# A nanobody against the Paenibacillus protein UB51_13115

The target is the UPF0102 protein UB51_13115 from Paenibacillus, and the binder is a 122-residue nanobody. All structures and outcomes here come from computation, and no affinity has been measured.

Target sequence: MNGQMHNNTRKQKGAAAEEAAALHLIAEGYHILDRNWRCRSGELDIVACKDDVIVIVEVRSRTGNTTQFGTPAESVNARKMSQVRKTAEVYLYYKQIETQTIRFDVMAVNLNKELTVLKMEHILDAF

Starting nanobody: EVQLQASGGGFVQPGGSLRLSCAASGATSSAGTIGWFRQAPGKEREFVSAIFLSSSNPHYYADSVKGRFTISRDNSKNTVYLQMNSLRAEDTATYYCAWGYYVFNADGYDYWGQGTQVTVSS

Here is the predicted structure of the unmutated complex.
């Protein structure tokens, strides 16, 4: 009856990175509107707000000793960016939030095997 | 540690008004969010309104109360108000205020006040 096994490790890594990102944003003066908001268009990791600016923050995690970094294959980011933008517009419509400014950021989180944050980089206006 | 006191509930006729207060005490900062949630009998707790404890005080409302309720803050008293106008029977609920760094998600609020009852009936 216990069906939650190997996905828990990947889920735990993603959850640790997202929690660290949310805490980092709060420390930078952001407020968190939602996390892991989903619709048919896609998913938003963190929806935040600072100074009347709605900021969609995509959380990307990596482990410290991964031997393969930053290959050109990550150019799939353009499709993900488009999906995130579309999902954000659905979000704003659904929440009936009127704003003149929306921004898309990336939070890059480097974790060790114990899920301790080694480094965090907040990339404003990433896409 | 933040402690919250919600007050101002009562009985009112449809179309009437009430003002709820959420007084914060303890180690309250100029950061974070005060949120109002409500729960009617047999229903889940739902978001009503929230205001940031920043100088610009961004604020949000549930669709069901937009245009009728107004959230505001008195910085000198560390108190948040919810002015409820044009009240309807469906606004009958226990109203709670809470503090955290989240807006819509009740699970993201760290401290909760006790509820204050609002009853709208003729």
């Amino acid at each position: 009856m216990n069906g939650q096994m190997h996905n828990n490790t990947r889920k735990q890594k993603g959850a640790a990175a997202e929690e660290a990102a949310a805490l980092h944003l709060i420390a930078e003066g952001y407020h968190i509107l939602d996390r892991n908001w989903r619709c048919r268009s896609g998913e938003l990791d963190i929806v935040a707000c600072k100074d009347d600016v709605i900021v969609i923050v995509e959380v990307r995690s990596r482990t410290g000793n991964t031997t393969q970094f930053g290959t050109p294959a990550e150019s799939v980011n353009a499709r993900k960016m488009s999906q995130v933008r579309k999902t954000a517009e659905v979000y704003l419509y659904y929440k009936q939030i009127e704003t003149q400014t929306i921004r898309f950021d990336v939070m890059a989180v480097n974790l060790n095997k114990e899920l301790t944050v080694l480094k965090m980089e907040h990339i404003l206006d990433a896409f | 540690e933040v402690q919250l006191q919600a007050s101002g509930g009562g009985f009112v006729q449809p179309g009437g008004s009430l003002r709820l207060s959420c007084a914060a005490s303890g180690a309250t900062s100029s950061a974070g969010t005060i949120g109002w949630f409500r729960q009617a009998p047999g229903k889940e707790r739902e978001f009503v309104s929230a205001i940031f404890l920043s100088s610009s005080n961004p604020h949000y409302y549930a669709d069901s109360v937009k245009g009728r309720f107004t959230i505001s803050r008195d910085n000198s008293k560390n108190t948040v108000y919810l002015q409820m106008n044009s009240l309807r029977a469906e606004d009958t609920a226990t109203y709670y205020c809470a503090w955290g760094y989240y807006v819509f998600n009740a699970d993201g609020y760290d401290y909760w006040g006790q509820g204050t009852q609002v009853t709208v009936s003729s």

Numbering runs sequentially along each chain, not by an antibody scheme.

The starting design lays CDR3 along a target strand. Binder Y101 and V103 form backbone hydrogen bonds with target I32, while binder Y102 and F104 reach target R35 and K95, respectively. CDR1 and CDR2 meet target H31. In the framework, Y60 rests on target L33 and I97, and D63 and K66 hydrogen-bond to target Q96. This is the first working design, the reference that a variant has to beat.

## Variant 1: T33Q/Y102M

Binder T33 grazes target H31. Binder Y102 lies against target I32 and R35 and hydrogen-bonds to the arginine.

The variant scores level with the working design and is not kept. Q33 hydrogen-bonds to target H31, while M102 contacts target I32, D34 and R35 without the hydrogen bond. Backbone bonds also shift, so gains and losses may cancel.

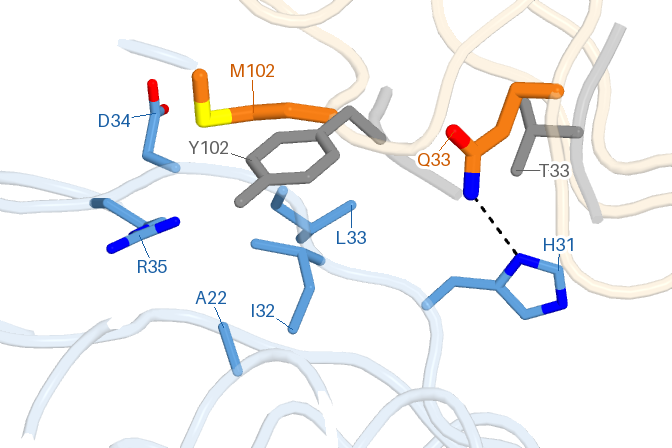
T33Q/Y102M near target H31, I32, D34 and R35, with old side chains gray, new ones orange and target residues blue. The close-ups each come from a single predicted structure, whose polar contacts are dashed; the text goes by what most predictions agree on, which may be fewer bonds.

## Variant 2: Y101W

Binder Y101 rests on target helix residue I26, with its backbone bonded to target I32.

Tryptophan comes out ahead in the prediction and enters the working design. W101 preserves both interactions and also reaches target G29, Y30 and H31. The larger ring probably covers surface that tyrosine leaves exposed.

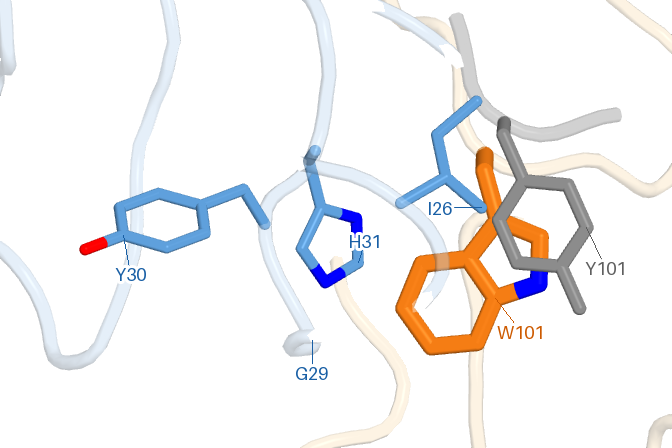
Y101W beside target I26, G29, Y30 and H31.

## Variant 3: G32A/F52L/F104Y

Binder G32 brushes target H31, F52 sits against target H31 and C49, and F104 lies on target L33 and K95.

This combination scores above the working design and is carried forward. Each new residue keeps the same partners, while binder S56 and P58 now meet target D52. The smaller leucine may let CDR2 settle closer, but no single replacement can be credited.

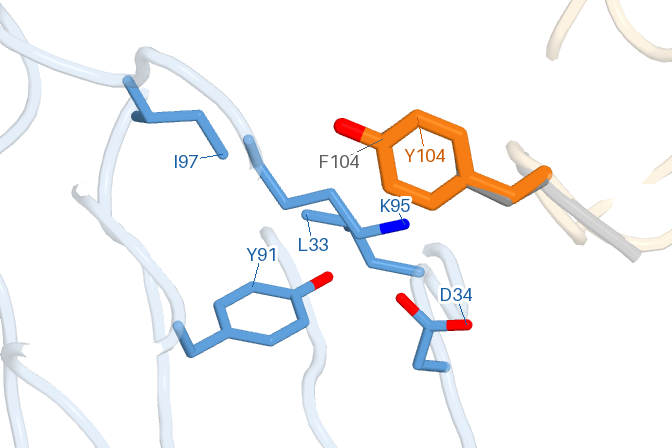
F104Y among target L33, Y91, K95 and I97.

## Variant 4: T33L/L52N/V103T

In the working design, binder T33 hydrogen-bonds to target H31, and L52 contacts target H31 and C49. Binder V103 pairs with the backbone of target I32 and touches target L33.

The variant falls far behind in the prediction and is dropped. No reliable binding arrangement emerges. Two nonpolar contact residues turn polar and a hydrogen-bonding hydroxyl disappears, and any of these changes could be responsible.

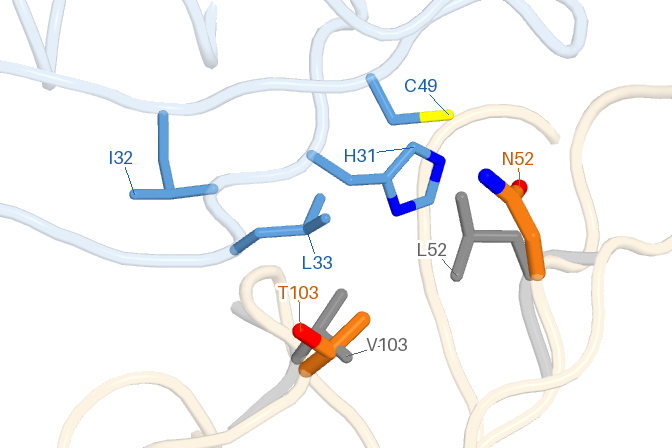
L52N and V103T near target H31, I32, L33 and C49, laid onto the earlier design's pose.

## Variant 5: A32Y/L52K

Binder A32 has only slight contact with target H31, while L52 covers target H31 and C49.

The pair scores far below the working design, which stays unchanged. The model cannot place the nanobody with confidence. Tyrosine may crowd CDR1, and lysine may pay a price for burying its charge.

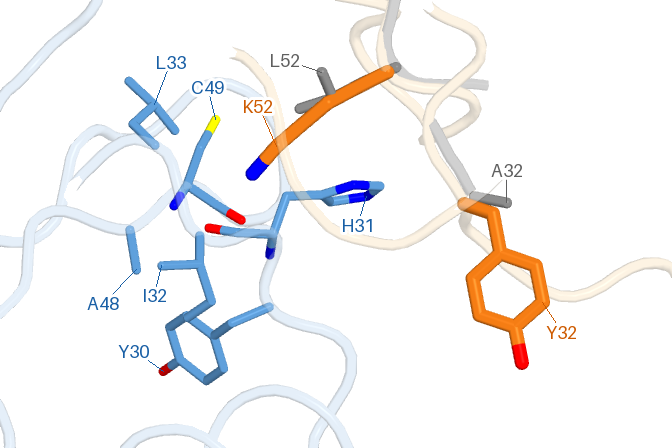
A32Y/L52K near target Y30, H31 and C49, superimposed on the earlier pose.

## Variant 6: L52S/Y102G

Binder L52 lies against target H31 and C49. Y102 spans target I26, I32 and R35, hydrogen-bonding to the last.

The prediction puts this variant well behind, and it is discarded. Its position on the target is uncertain. Both replacements remove nonpolar bulk, and glycine may also loosen the CDR3 backbone.

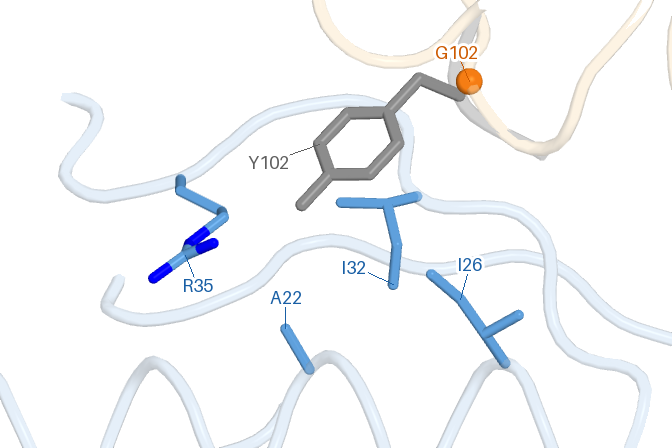
Y102G near target I26, I32 and R35, laid onto the earlier pose.

## Variant 7: A106P

Binder A106, in CDR3, has no consistent contact with the target.

Proline makes little difference in the prediction, and the working design keeps alanine. P106 also stays off the target, and the contact between binder S56 and target D52 is lost. The loop appears to tolerate proline's restricted backbone here.

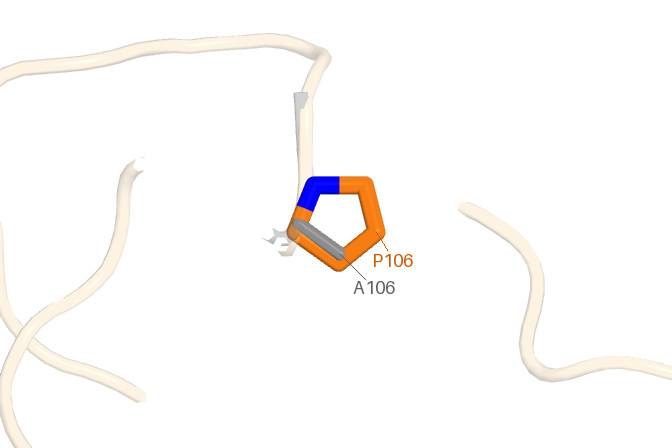
A106P, with no target residue close enough to draw.

## Variant 8: S56R/Y102R/Y104R

Binder S56 touches target D52, Y102 engages target I26, I32 and R35, and Y104 rests on target L33 and K95.

The three arginines score far below the working design and are not kept. No dependable complex is predicted. Although R56 might pair with target D52, the other two would bring positive charge toward target R35 and K95 while removing aromatic surface.

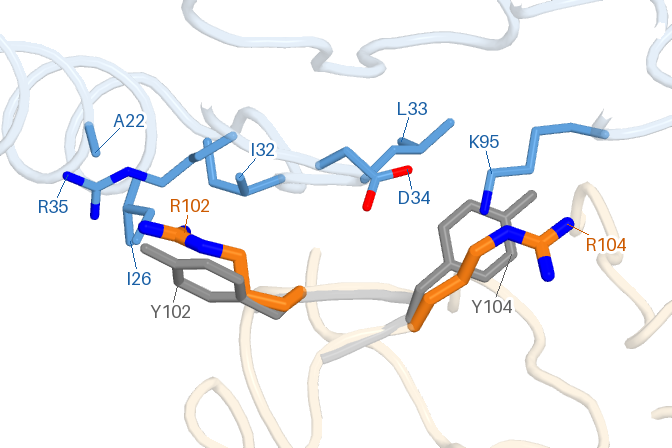
Y102R and Y104R near target I32, L33, R35 and K95, overlaid on the earlier pose.

## Variant 9: T33H/Y102I/Y104D

Binder T33 and Y102 hydrogen-bond to target H31 and R35, respectively, and Y104 covers target L33 and K95.

This set comes out far behind in the prediction and is set aside. The docking is unresolved. Aspartate might seem a natural partner for target K95, but it cannot cover leucine as a ring does. The other replacements may also contribute.

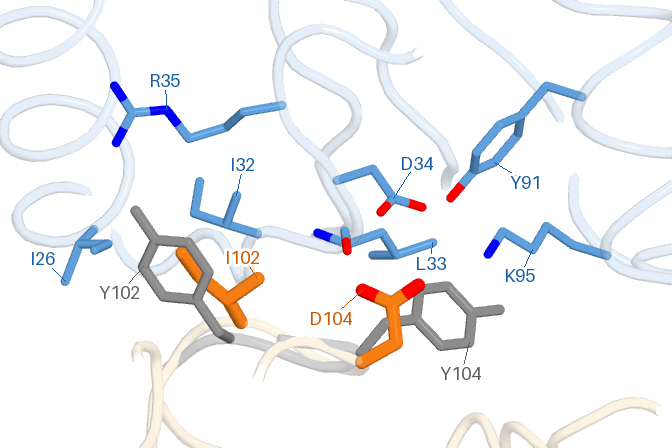
Y102I and Y104D near target I32, L33, R35 and K95, laid onto the earlier pose.

## Variant 10: Y102W/Y104V

Binder Y102 lies across target I26, I32 and R35, and Y104 across target L33 and K95.

Scoring far below the working design, the pair is dropped. The model finds no convincing placement. Both new side chains are hydrophobic, so shape may be the problem: tryptophan could be too wide, or valine too short.

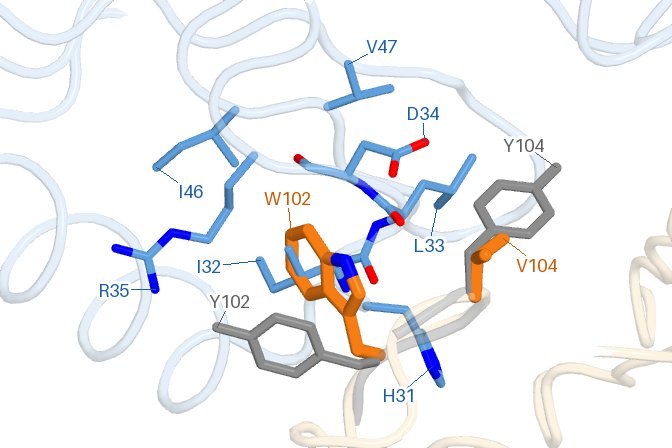
Y102W/Y104V near target I32, L33, D34 and R35, superimposed on the earlier pose.

## Variant 11: A31S/S55P

Binder A31 skims target H31, and S55 in CDR2 makes no lasting target contact.

The variant comes out ahead in the prediction and becomes the working design. S31 still only skims the histidine, and P55 stays clear of the target. A hydrogen bond to target H31 appears from the backbone of binder A32 as the one from T33 disappears. These contacts do not explain the gain, though proline may steady CDR2.

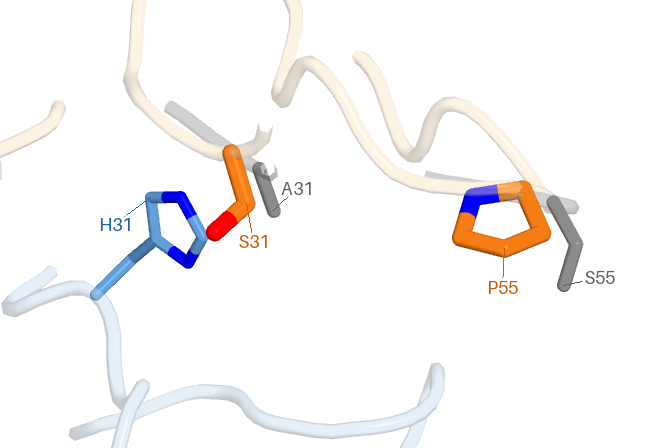
A31S/S55P with target H31.

## Variant 12: T33D/L52E/Y104I

Binder T33 now just grazes target H31. L52 contacts target H31 and C49, and Y104 contacts target L33 and K95.

The result scores far below the working design and is not retained. No trustworthy pose is found. Possible causes are the partial burial of two acidic side chains and the loss of the ring at 104.

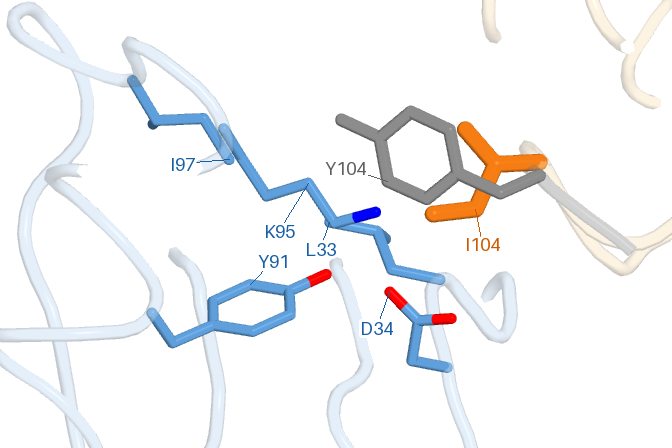
Y104I near target L33, Y91, K95 and I97, laid onto the earlier pose.

## Variant 13: S31G/L52I

Binder S31 lightly touches target H31, and L52 reaches both target H31 and C49.

The prediction is about even, so the working design stands. The G31 backbone hydrogen-bonds to target H31 as the bond from binder A32 vanishes. I52 retains target H31 but not C49, and CDR2 loses its contacts with target D52. This suggests that those lost contacts are not essential.

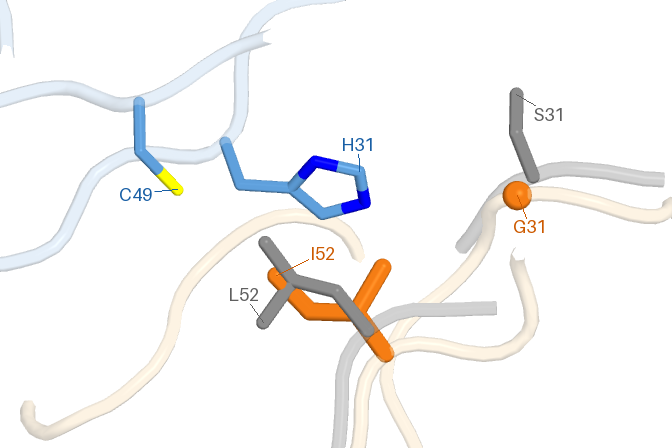
S31G/L52I beside target H31 and C49.

## Variant 14: S56V/P58L/Y102W

Binder S56 and P58 both meet target D52, while Y102 lies on target I32 and R35 and hydrogen-bonds to the arginine.

These replacements land far behind in the prediction and are discarded. The complex is again poorly defined. W102 is shared with variant 10, which casts suspicion on it, but larger nonpolar groups beside an aspartate and the loss of proline could also hurt.

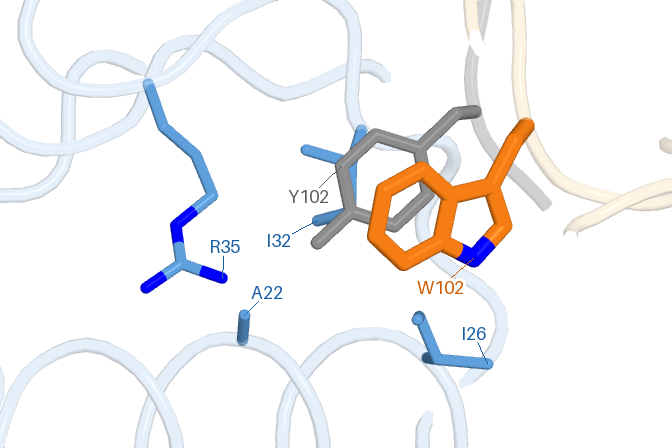
Y102W near target A22, I26, I32 and R35.

## Variant 15: L52Y/Y102I/Y104L

Binder L52 sits on target H31 and C49, Y102 on target I32 and R35, and Y104 on target L33 and K95.

The variant scores far below the working design and is left out. Its placement is unreliable. Since phenylalanine fits at 52 in the starting design, a ring there seems an unlikely culprit. The added hydroxyl or the loss of both CDR3 tyrosines is more plausible.

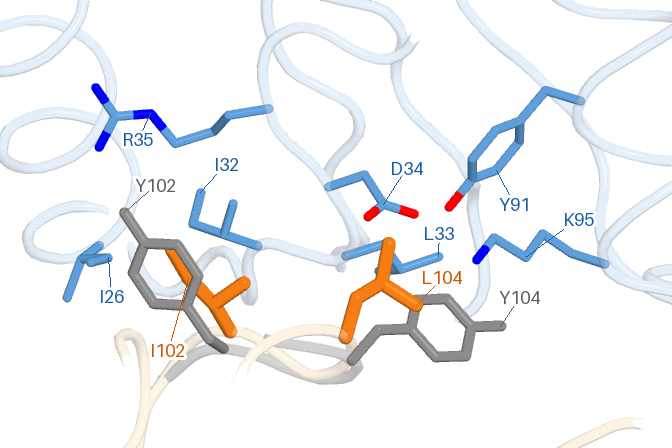
Y102I and Y104L near target I32, L33, R35 and K95, overlaid on the earlier pose.

## Variant 16: S29F/A106P

Neither binder S29, in CDR1, nor A106 touches the target consistently.

Together the replacements come out ahead in the prediction, and both are kept. Neither new residue makes steady contact, so the interface offers no explanation. A106P alone is neutral in variant 7, which hints at a role for F29, but that comparison uses an earlier working design.

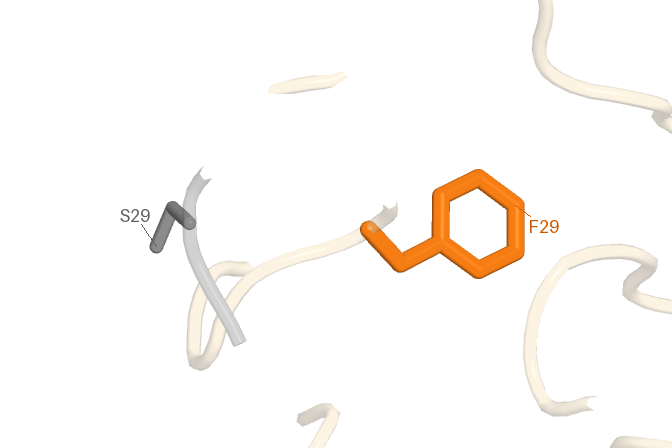
S29F, with the old binder laid onto the new pose and no target residue close enough to draw.

## The resulting design

Variant 16 is the best design overall. It carries S29F/A31S/G32A/F52L/S55P/Y101W/F104Y/A106P and scores far above the start, with a confidently predicted interface.

Final nanobody: EVQLQASGGGFVQPGGSLRLSCAASGATFSSATIGWFRQAPGKEREFVSAILLSPSNPHYYADSVKGRFTISRDNSKNTVYLQMNSLRAEDTATYYCAWGWYVYNPDGYDYWGQGTQVTVSS

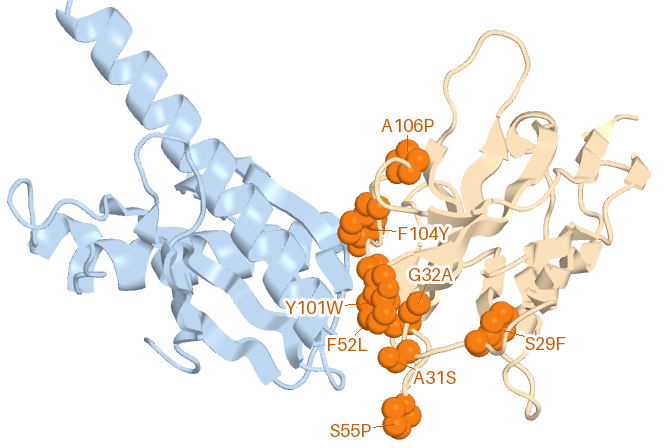
The whole final complex, with the target pale blue, the binder pale orange and side chains that differ from the start as orange spheres.

## What this target wants from a binder

The predictions favor a CDR3 that pairs with the backbone of target I32 through binder positions 101 and 103. Tryptophan at 101, covering target I26, G29 and H31, is the only replacement that brings a gain by itself. Tyrosine suits 102, against target I32 and R35, although methionine is tolerated alongside T33Q. Valine at 103 and phenylalanine or tyrosine at 104 cover target L33, with the ring also reaching K95.

Around target H31, the predictions favor a nonpolar residue at binder 52 (leucine, isoleucine or phenylalanine) and small residues at binder 31 and 32. Framework Y60, D63 and K66 still engage target L33, I97 and Q96, but are never varied.

The changes to avoid are polar or charged groups at binder 52, loss of the ring at 104, and glycine, arginine, isoleucine or tryptophan at 102. Each appears only alongside other replacements, so these warnings are inferences from patterns in the predictions.